Recognition of ribosomal protein bL21 by a helical minibinder

The surface at issue on large ribosomal subunit protein bL21 consisted of beta strands and an adjoining loop, with a mixture of nonpolar, polar and charged side chains. An 84-residue minibinder was varied against it. All structures and outcomes here were computed rather than measured, with binding predicted from a model's assessment of the interface.

Target sequence: MATYAIVKTGGKQYKVAAGDVVKVEKLDSEPGASVSLPVALVVDGANVTSKADDLAKVAVTAEVLEHTKGPKIRIHKFKNKTGYHKRQGHRQQLTVLKVTGIK

Starting binder sequence: SEFAERIEQMVEAFEELFEDGELEYEILIDIVIDQAEAINSAFAEEVRRVEEEEAEDDREQLIRMIRAIKRIREEMEEEEEEED

Predicted structure:
């Protein structure tokens, strides 16, 4: 059964299903902690749940696996000591979650 | 009739989502396309076996819905131009 949800965290939206490992914007929760993610949409096969009253009955739970950094992102800055003709590397702070269930 | 009901449910759900503006349009469009393909695939054999015009109408409606959703995406992109 292919049930998934769209969750919102850190100002971004993610498509998740039970058992998925996803990387999201950094969360304050520690590795091993269980977190609940706000649900914006649930899709169960051809059935879509989008109404707030129905979504209130749905919970997406996940376990924090680790905190990590994303791929290098280029940032263009003029005031770095290395000069402004090169882009400064930046790595987004991420939290790795394992989705434990969509109820 | 089940095919038509599923299409109608999908249209209603996504119309509300587009009106709410809660989700990014790229995510909504991807989900709608996935849903349309899932509905089409789930009923593809039944549609092929049904000789009646009703099944052909349902499939045509699905195609029209996909086209309408692509137009909504284009309208959201044109919204930037109208602000100028």
């Amino acid at each position: 059964m292919a049930t998934y949800a769209i969750v919102k965290t850190g100002g971004k939206q993610y498509k998740v299903a039970a058992g998925d490992v996803v990387k999201v914007e950094k969360l304050d929760s520690e590795p091993g902690a269980s977190v609940s993610l706000p649900v914006a949409l649930v899709v169960d096969g051809a059935n879509v749940t989008s109404k707030a009253d129905d979504l209130a009955k749905v919970a997406v739970t996940a376990e924090v696996l680790e905190h990590t950094k994303g791929p290098k992102i280029r940032i263009h800055k003029f005031k770095n000591k290395t000069g402004y003709h090169k882009r400064q590397g930046h790595r987004q702070q991420l939290t790795v979650l394992k989705v434990t269930g969509i109820k | 009739s089940e095919f038509a009901e599923r299409i109608e449910q999908m249209v209603e759900a996504f119309e509300e989502l587009f009106e709410d503006g809660e989700l990014e349009y790229e995510i909504l469009i991807d989900i709608v396309i996935d849903q349309a393909e899932a509905i089409n695939s789930a009923f593809a054999e039944e549609v092929r076996r049904v000789e009646e015009e009703e099944a052909e109408d349902d499939r045509e409606q699905l195609i029209r819905m996909i086209r309408a959703i692509k137009r909504i995406r284009e309208e959201m992109e044109e919204e930037e131009e109208e602000e100028d």

Each mutant was made from, and compared with, the best design so far, called the baseline. All replacements were in the binder. The starting design could not be placed reliably on the target, so what its residues touched was unknown.

The first mutant, A13Y+Q35K, put an aromatic ring in helix 1 and a positive charge in helix 2. Computed binding went down, and no dependable pose emerged to explain why.

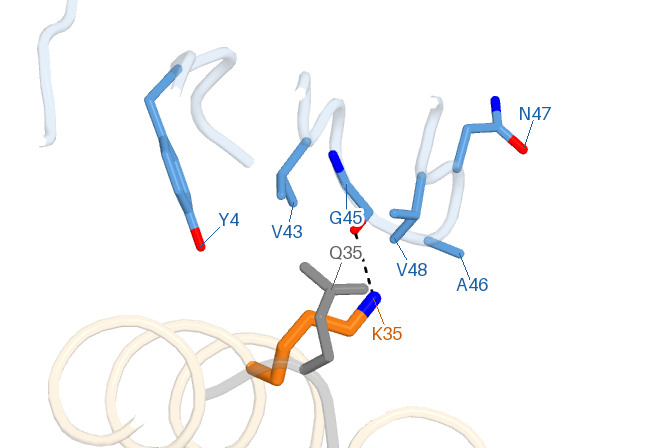
Binder replacement Q35K, with the old side chain in gray, the new one in orange, and target residues including V43, G45 and A46 in blue. In every panel, a dashed line is a polar contact in that particular model; some don't hold up in repeat predictions, and the text doesn't count them.

A13D+E22A added an acid to helix 1 and removed one from the following loop. Computed binding stayed about the same, and the placement remained uncertain.

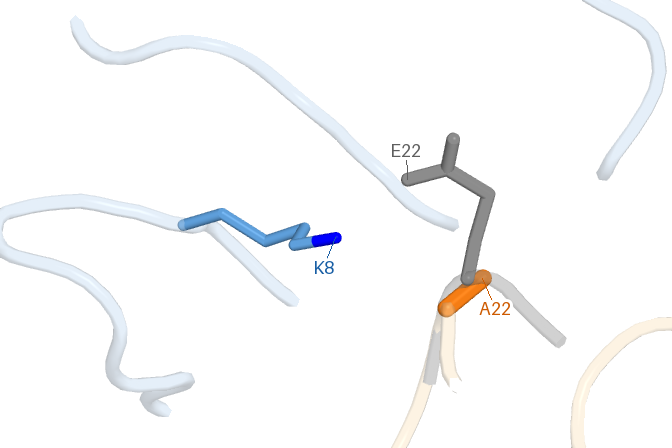
E22A shown with target K8.

Q35V exchanged an amide in helix 2 for a small, branched hydrocarbon. The calculation had no real preference, so the baseline stood. V35 did rest against target A46, but that contact evidently was not enough for a gain.

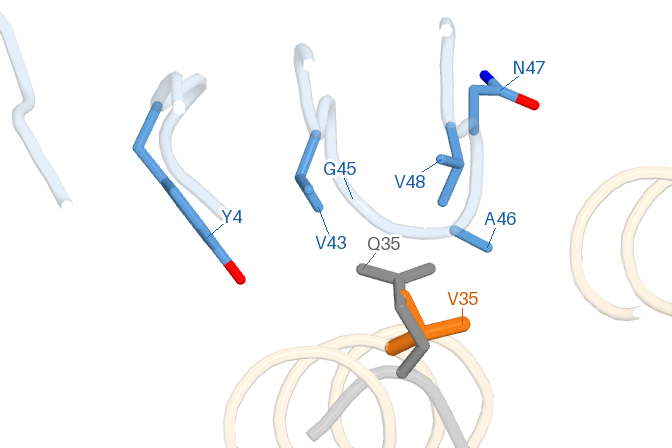
Q35V with target Y4, V43 and G45 through V48.

E22S+L23P altered neighboring loop residues. It was disfavored by the calculation. Proline might have restricted the loop unhelpfully, though there was no reliable structure to confirm this.

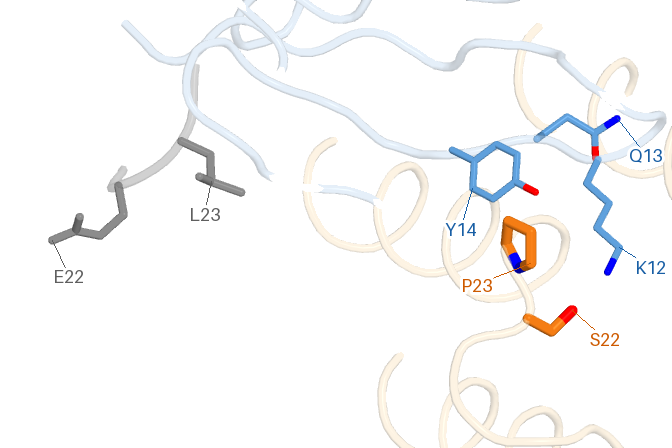
E22S+L23P with target K12, Q13 and Y14, the old binder overlaid on the new pose.

Q9F+E16V+L23A made helix 1 more hydrophobic and shortened the loop leucine. Computed binding fell, and the unresolved pose offered no explanation.

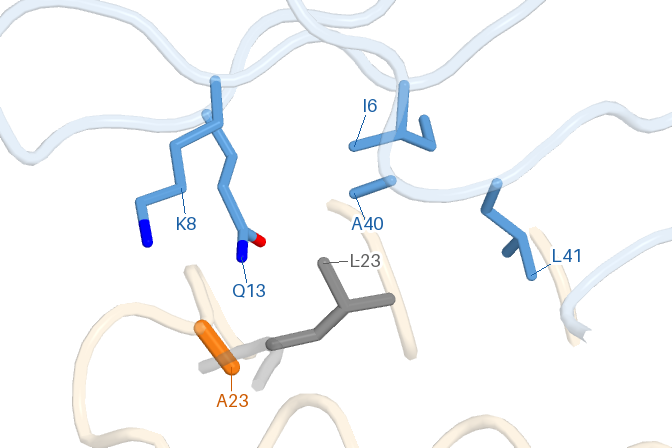
L23A with target I6, K8, Q13, A40 and L41.

L17Y+L23I+D34V placed a ring in helix 1, moved a side-chain branch in the loop and removed an acid from helix 2. The calculation disfavored the combination without settling on a pose.

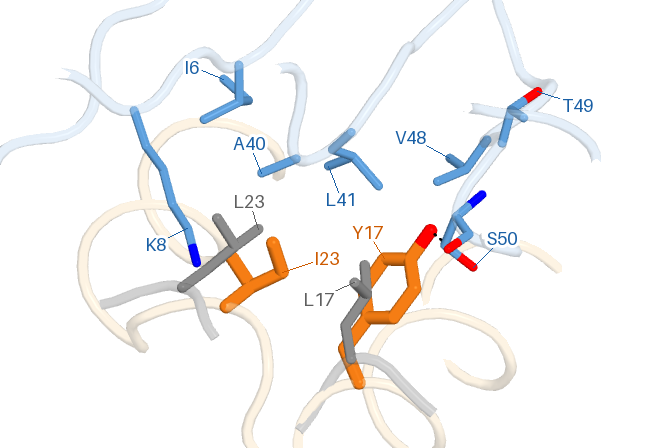
L17Y and L23I with target residues including I6, L41 and S50.

L17A+E22Y+Q35A trimmed two helical side chains and made the loop glutamate aromatic. Computed binding declined, with no trustworthy contacts to interpret.

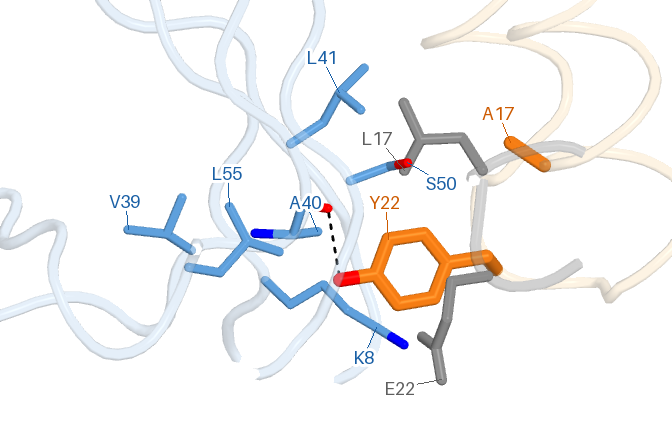
L17A and E22Y with target residues including K8, L41 and S50.

E22W+Q35T paired a larger ring in the loop with threonine in helix 2. This mutant was disfavored by the calculation, and its position on the target stayed unclear.

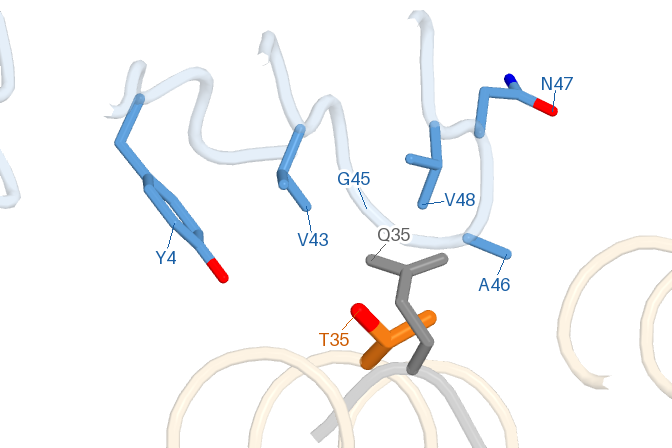
Q35T with target Y4, V43 and G45 through V48.

I31L+D34I reshaped one hydrophobic side chain in helix 2 and added another. Computed binding hardly moved, and the pose was still undefined.

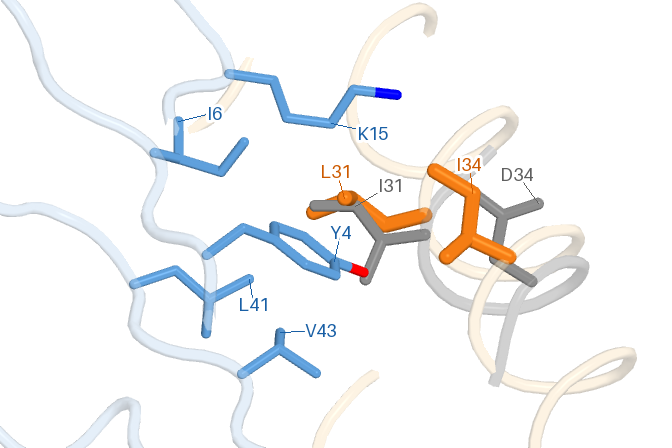
I31L+D34I with target Y4, I6, K15, L41 and V43.

F14E+L17A removed two large nonpolar side chains from helix 1. Computed binding went down, leaving the starting design as the baseline. No reliable complex emerged, although a charge at position 14 could have disturbed the binder's own packing.

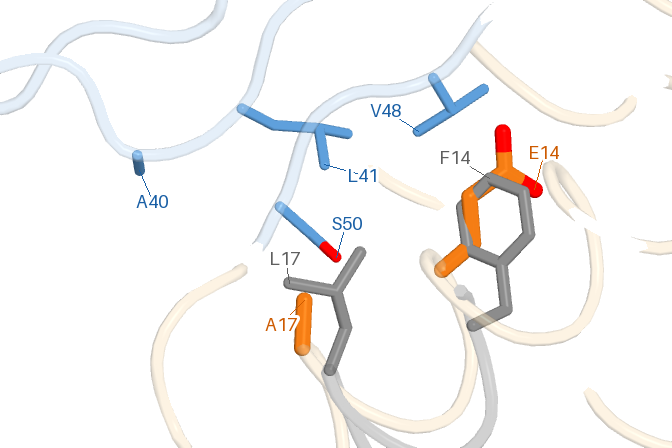
F14E+L17A with target A40, L41, V48 and S50.

E16R+E51A reversed a charge in helix 1 and removed one from helix 3. The calculation favored it, and it became the baseline, now with a defined pose. R16 hydrogen-bonded to target S50 and lay against target K51, while binder A51 made no consistent contact. Arginine's reach and hydrogen-bond donors offered a plausible reason, but both replacements also made a very acidic binder less negative, and neither was tested alone.

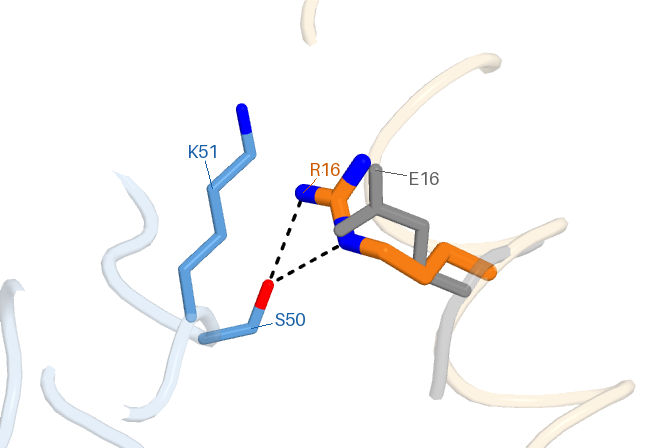
E16R with target S50 and K51.

L23P+D34A replaced a leucine that touched target I6 and L41 and an aspartate that hydrogen-bonded to target Y4. Computed binding dropped sharply, and the defined pose was lost. Giving up nonpolar packing and a hydrogen bond while constraining the loop was the likely cause.

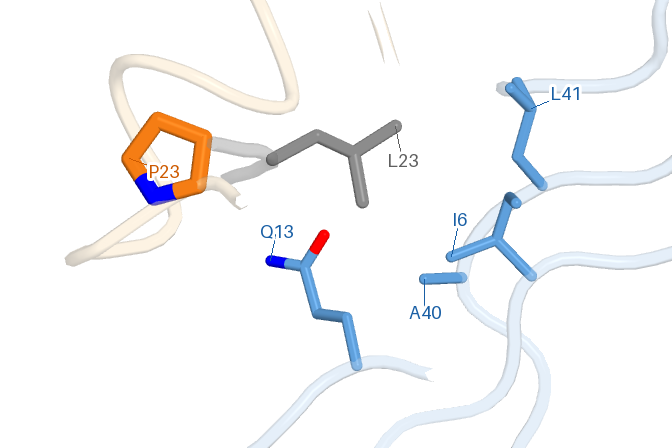
L23P with target I6, Q13, A40 and L41.

R16S+I31K changed the arginine beside target S50 and K51 and an isoleucine resting on target I6 and L41. The calculation strongly disfavored it, and the binder could no longer be placed reliably. Serine probably lacked arginine's reach, while lysine would have brought a charge onto a hydrophobic patch.

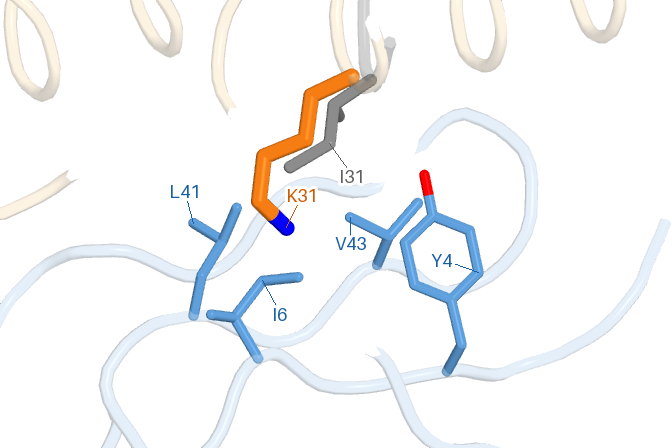
I31K overlaid on the earlier design's pose, with target Y4, I6, L41 and V43.

E22Q neutralized a glutamate that formed a salt bridge with target K8 and a backbone hydrogen bond to target Q13. Computed binding was essentially unchanged, and E22 was kept. Q22 lacked the salt bridge but bonded through its backbone to both K8 and Q13, suggesting that the charge was dispensable here.

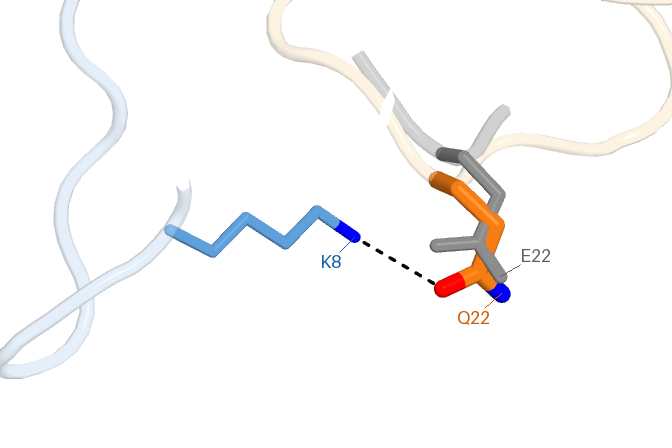
E22Q shown with target K8.

A13I enlarged an alanine that touched target V48. Computed binding went up, and the replacement was carried forward. I13 met the same valine, probably covering its nonpolar surface more fully than a methyl group could. The gain came even though binder L17 lost contact with target S50.

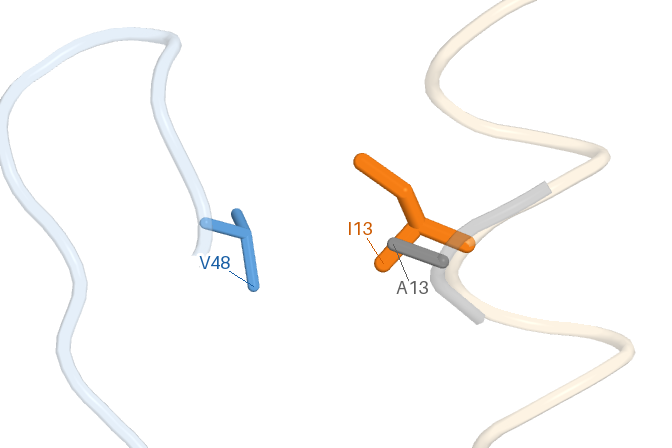
A13I shown with target V48.

E22V+I27F+D34K changed the glutamate bonded to target K8 and Q13, an isoleucine against target I6 and Q13, and the aspartate bonded to target Y4. The calculation disfavored this mutant. V22 kept only the backbone bond to Q13, F27 additionally reached target Y14, and K34 lost Y4 and sat near target K15. Repulsion between the lysines, together with the lost polar bonds, may have outweighed any benefit from the ring.

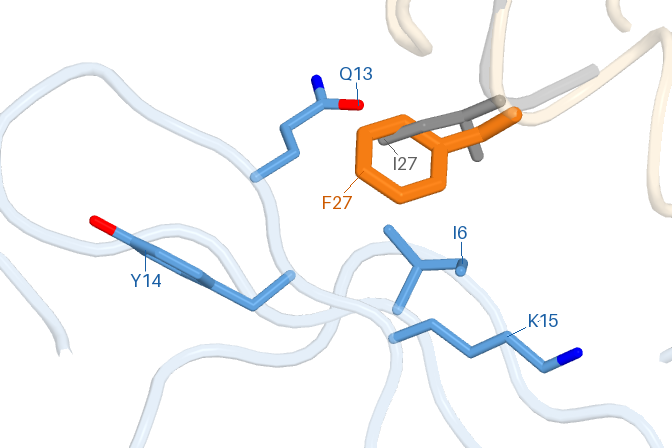
I27F with target I6, Q13, Y14 and K15.

I31V+Q35T shortened two residues in helix 2, where I31 touched target I6 and Q35 hydrogen-bonded to the backbone of target G45. Computed binding rose greatly, and the mutant became the baseline. V31 now lay against target L41 and V43, and T35 against target A46. Elsewhere, binder R16 and L17 regained contact with target K51 and S50, respectively, and binder D34 formed a salt bridge with target K15. The smaller side chains may have let the binder seat more closely. Their separate roles were unresolved, and the earlier decline with E22W+Q35T showed that threonine did not guarantee a gain.

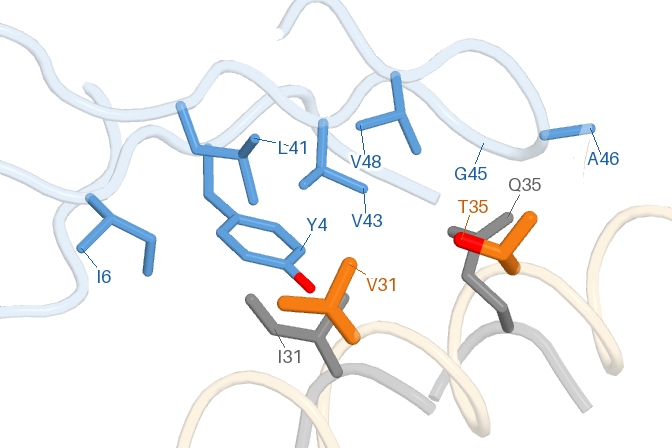
I31V+Q35T with target residues including I6, L41, V43, G45 and A46.

I13M+L17I altered the isoleucine on target V48 and the leucine on target L41 and S50. Computed binding fell. M13 still touched V48, but I17 kept only S50. Binder L23 gained contact with target I6, while binder I39 left target A46. Because both positions stayed hydrophobic, a poorer match of shape was the likely reason.

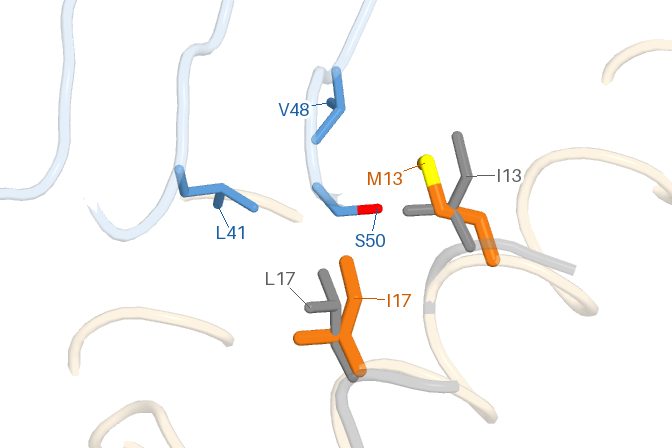
I13M+L17I with target L41, V48 and S50.

L23I+I27F+D30M changed the leucine on target L41, the isoleucine on target I6 and Q13, and an aspartate that only grazed target Y4. It was favored by the calculation and became the baseline. I23 touched target A40 as well as L41, F27 spread across target I6, Q13, Y14 and K15, and M30 lay against target Y4 and K15. Broader packing apparently made up for the loss of the salt bridge between binder D34 and target K15. No single replacement could be credited, and both L23I and I27F had appeared in disfavored combinations.

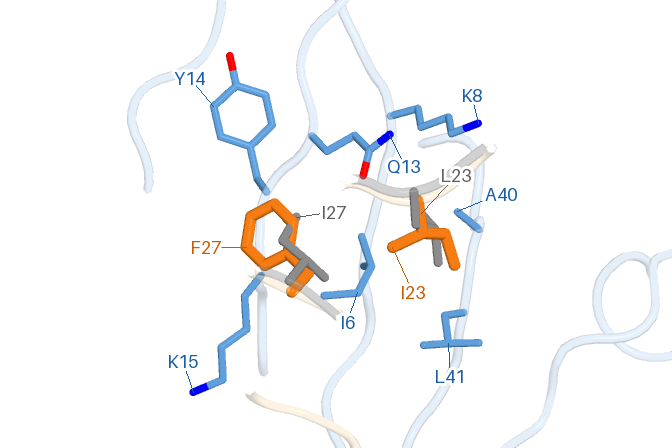
L23I and I27F with target residues including I6, Q13, Y14, K15, A40 and L41.

That mutant was the best design overall, carrying A13I+E16R+L23I+I27F+D30M+I31V+Q35T+E51A. Its computed binding was far above that of the starting design, and its interface was predicted with confidence.

Final binder sequence: SEFAERIEQMVEIFERLFEDGEIEYEFLIMVVIDTAEAINSAFAEEVRRVAEEEAEDDREQLIRMIRAIKRIREEMEEEEEEED

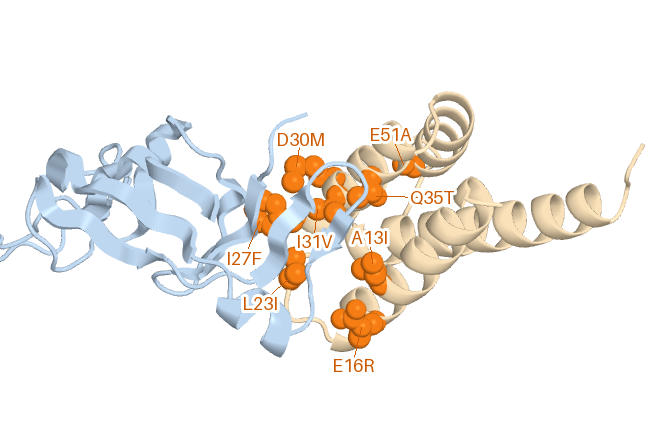
The whole final complex, with the target in pale blue, the binder in pale orange, and side chains that differ from the start as orange spheres.

The predictions favored a binder that covered the target's strands with well-fitted nonpolar side chains. In helix 1, this meant isoleucine at position 13 against target V48, the only gain traced to a single replacement, and leucine at 17 against target L41 and S50. In the loop, it meant a branched hydrocarbon at 23 over target A40 and L41. Helix 2 fared best with large side chains first and compact ones further along: an aromatic ring at 27 across target I6 and Q13 through K15, methionine at 30 by target Y4 and K15, valine at 31 on target Y4, L41 and V43, and threonine at 35, which joined binder A38 and I39 around target A46.

Polar contacts bordered this packing. The favored design had arginine at 16 reaching target S50, aspartate at 34 bonded to target Y4, and backbone hydrogen bonds from loop position 22 to target K8 and Q13 and from 24 to Q13. Glutamate and glutamine served about equally at 22. The calculation disfavored mutants with proline at 23, lysine at 31, alanine or lysine at 34, serine in place of R16, or methionine at 13 with isoleucine at 17. Each of these came with other replacements, so the cautions applied most firmly to the combinations tested.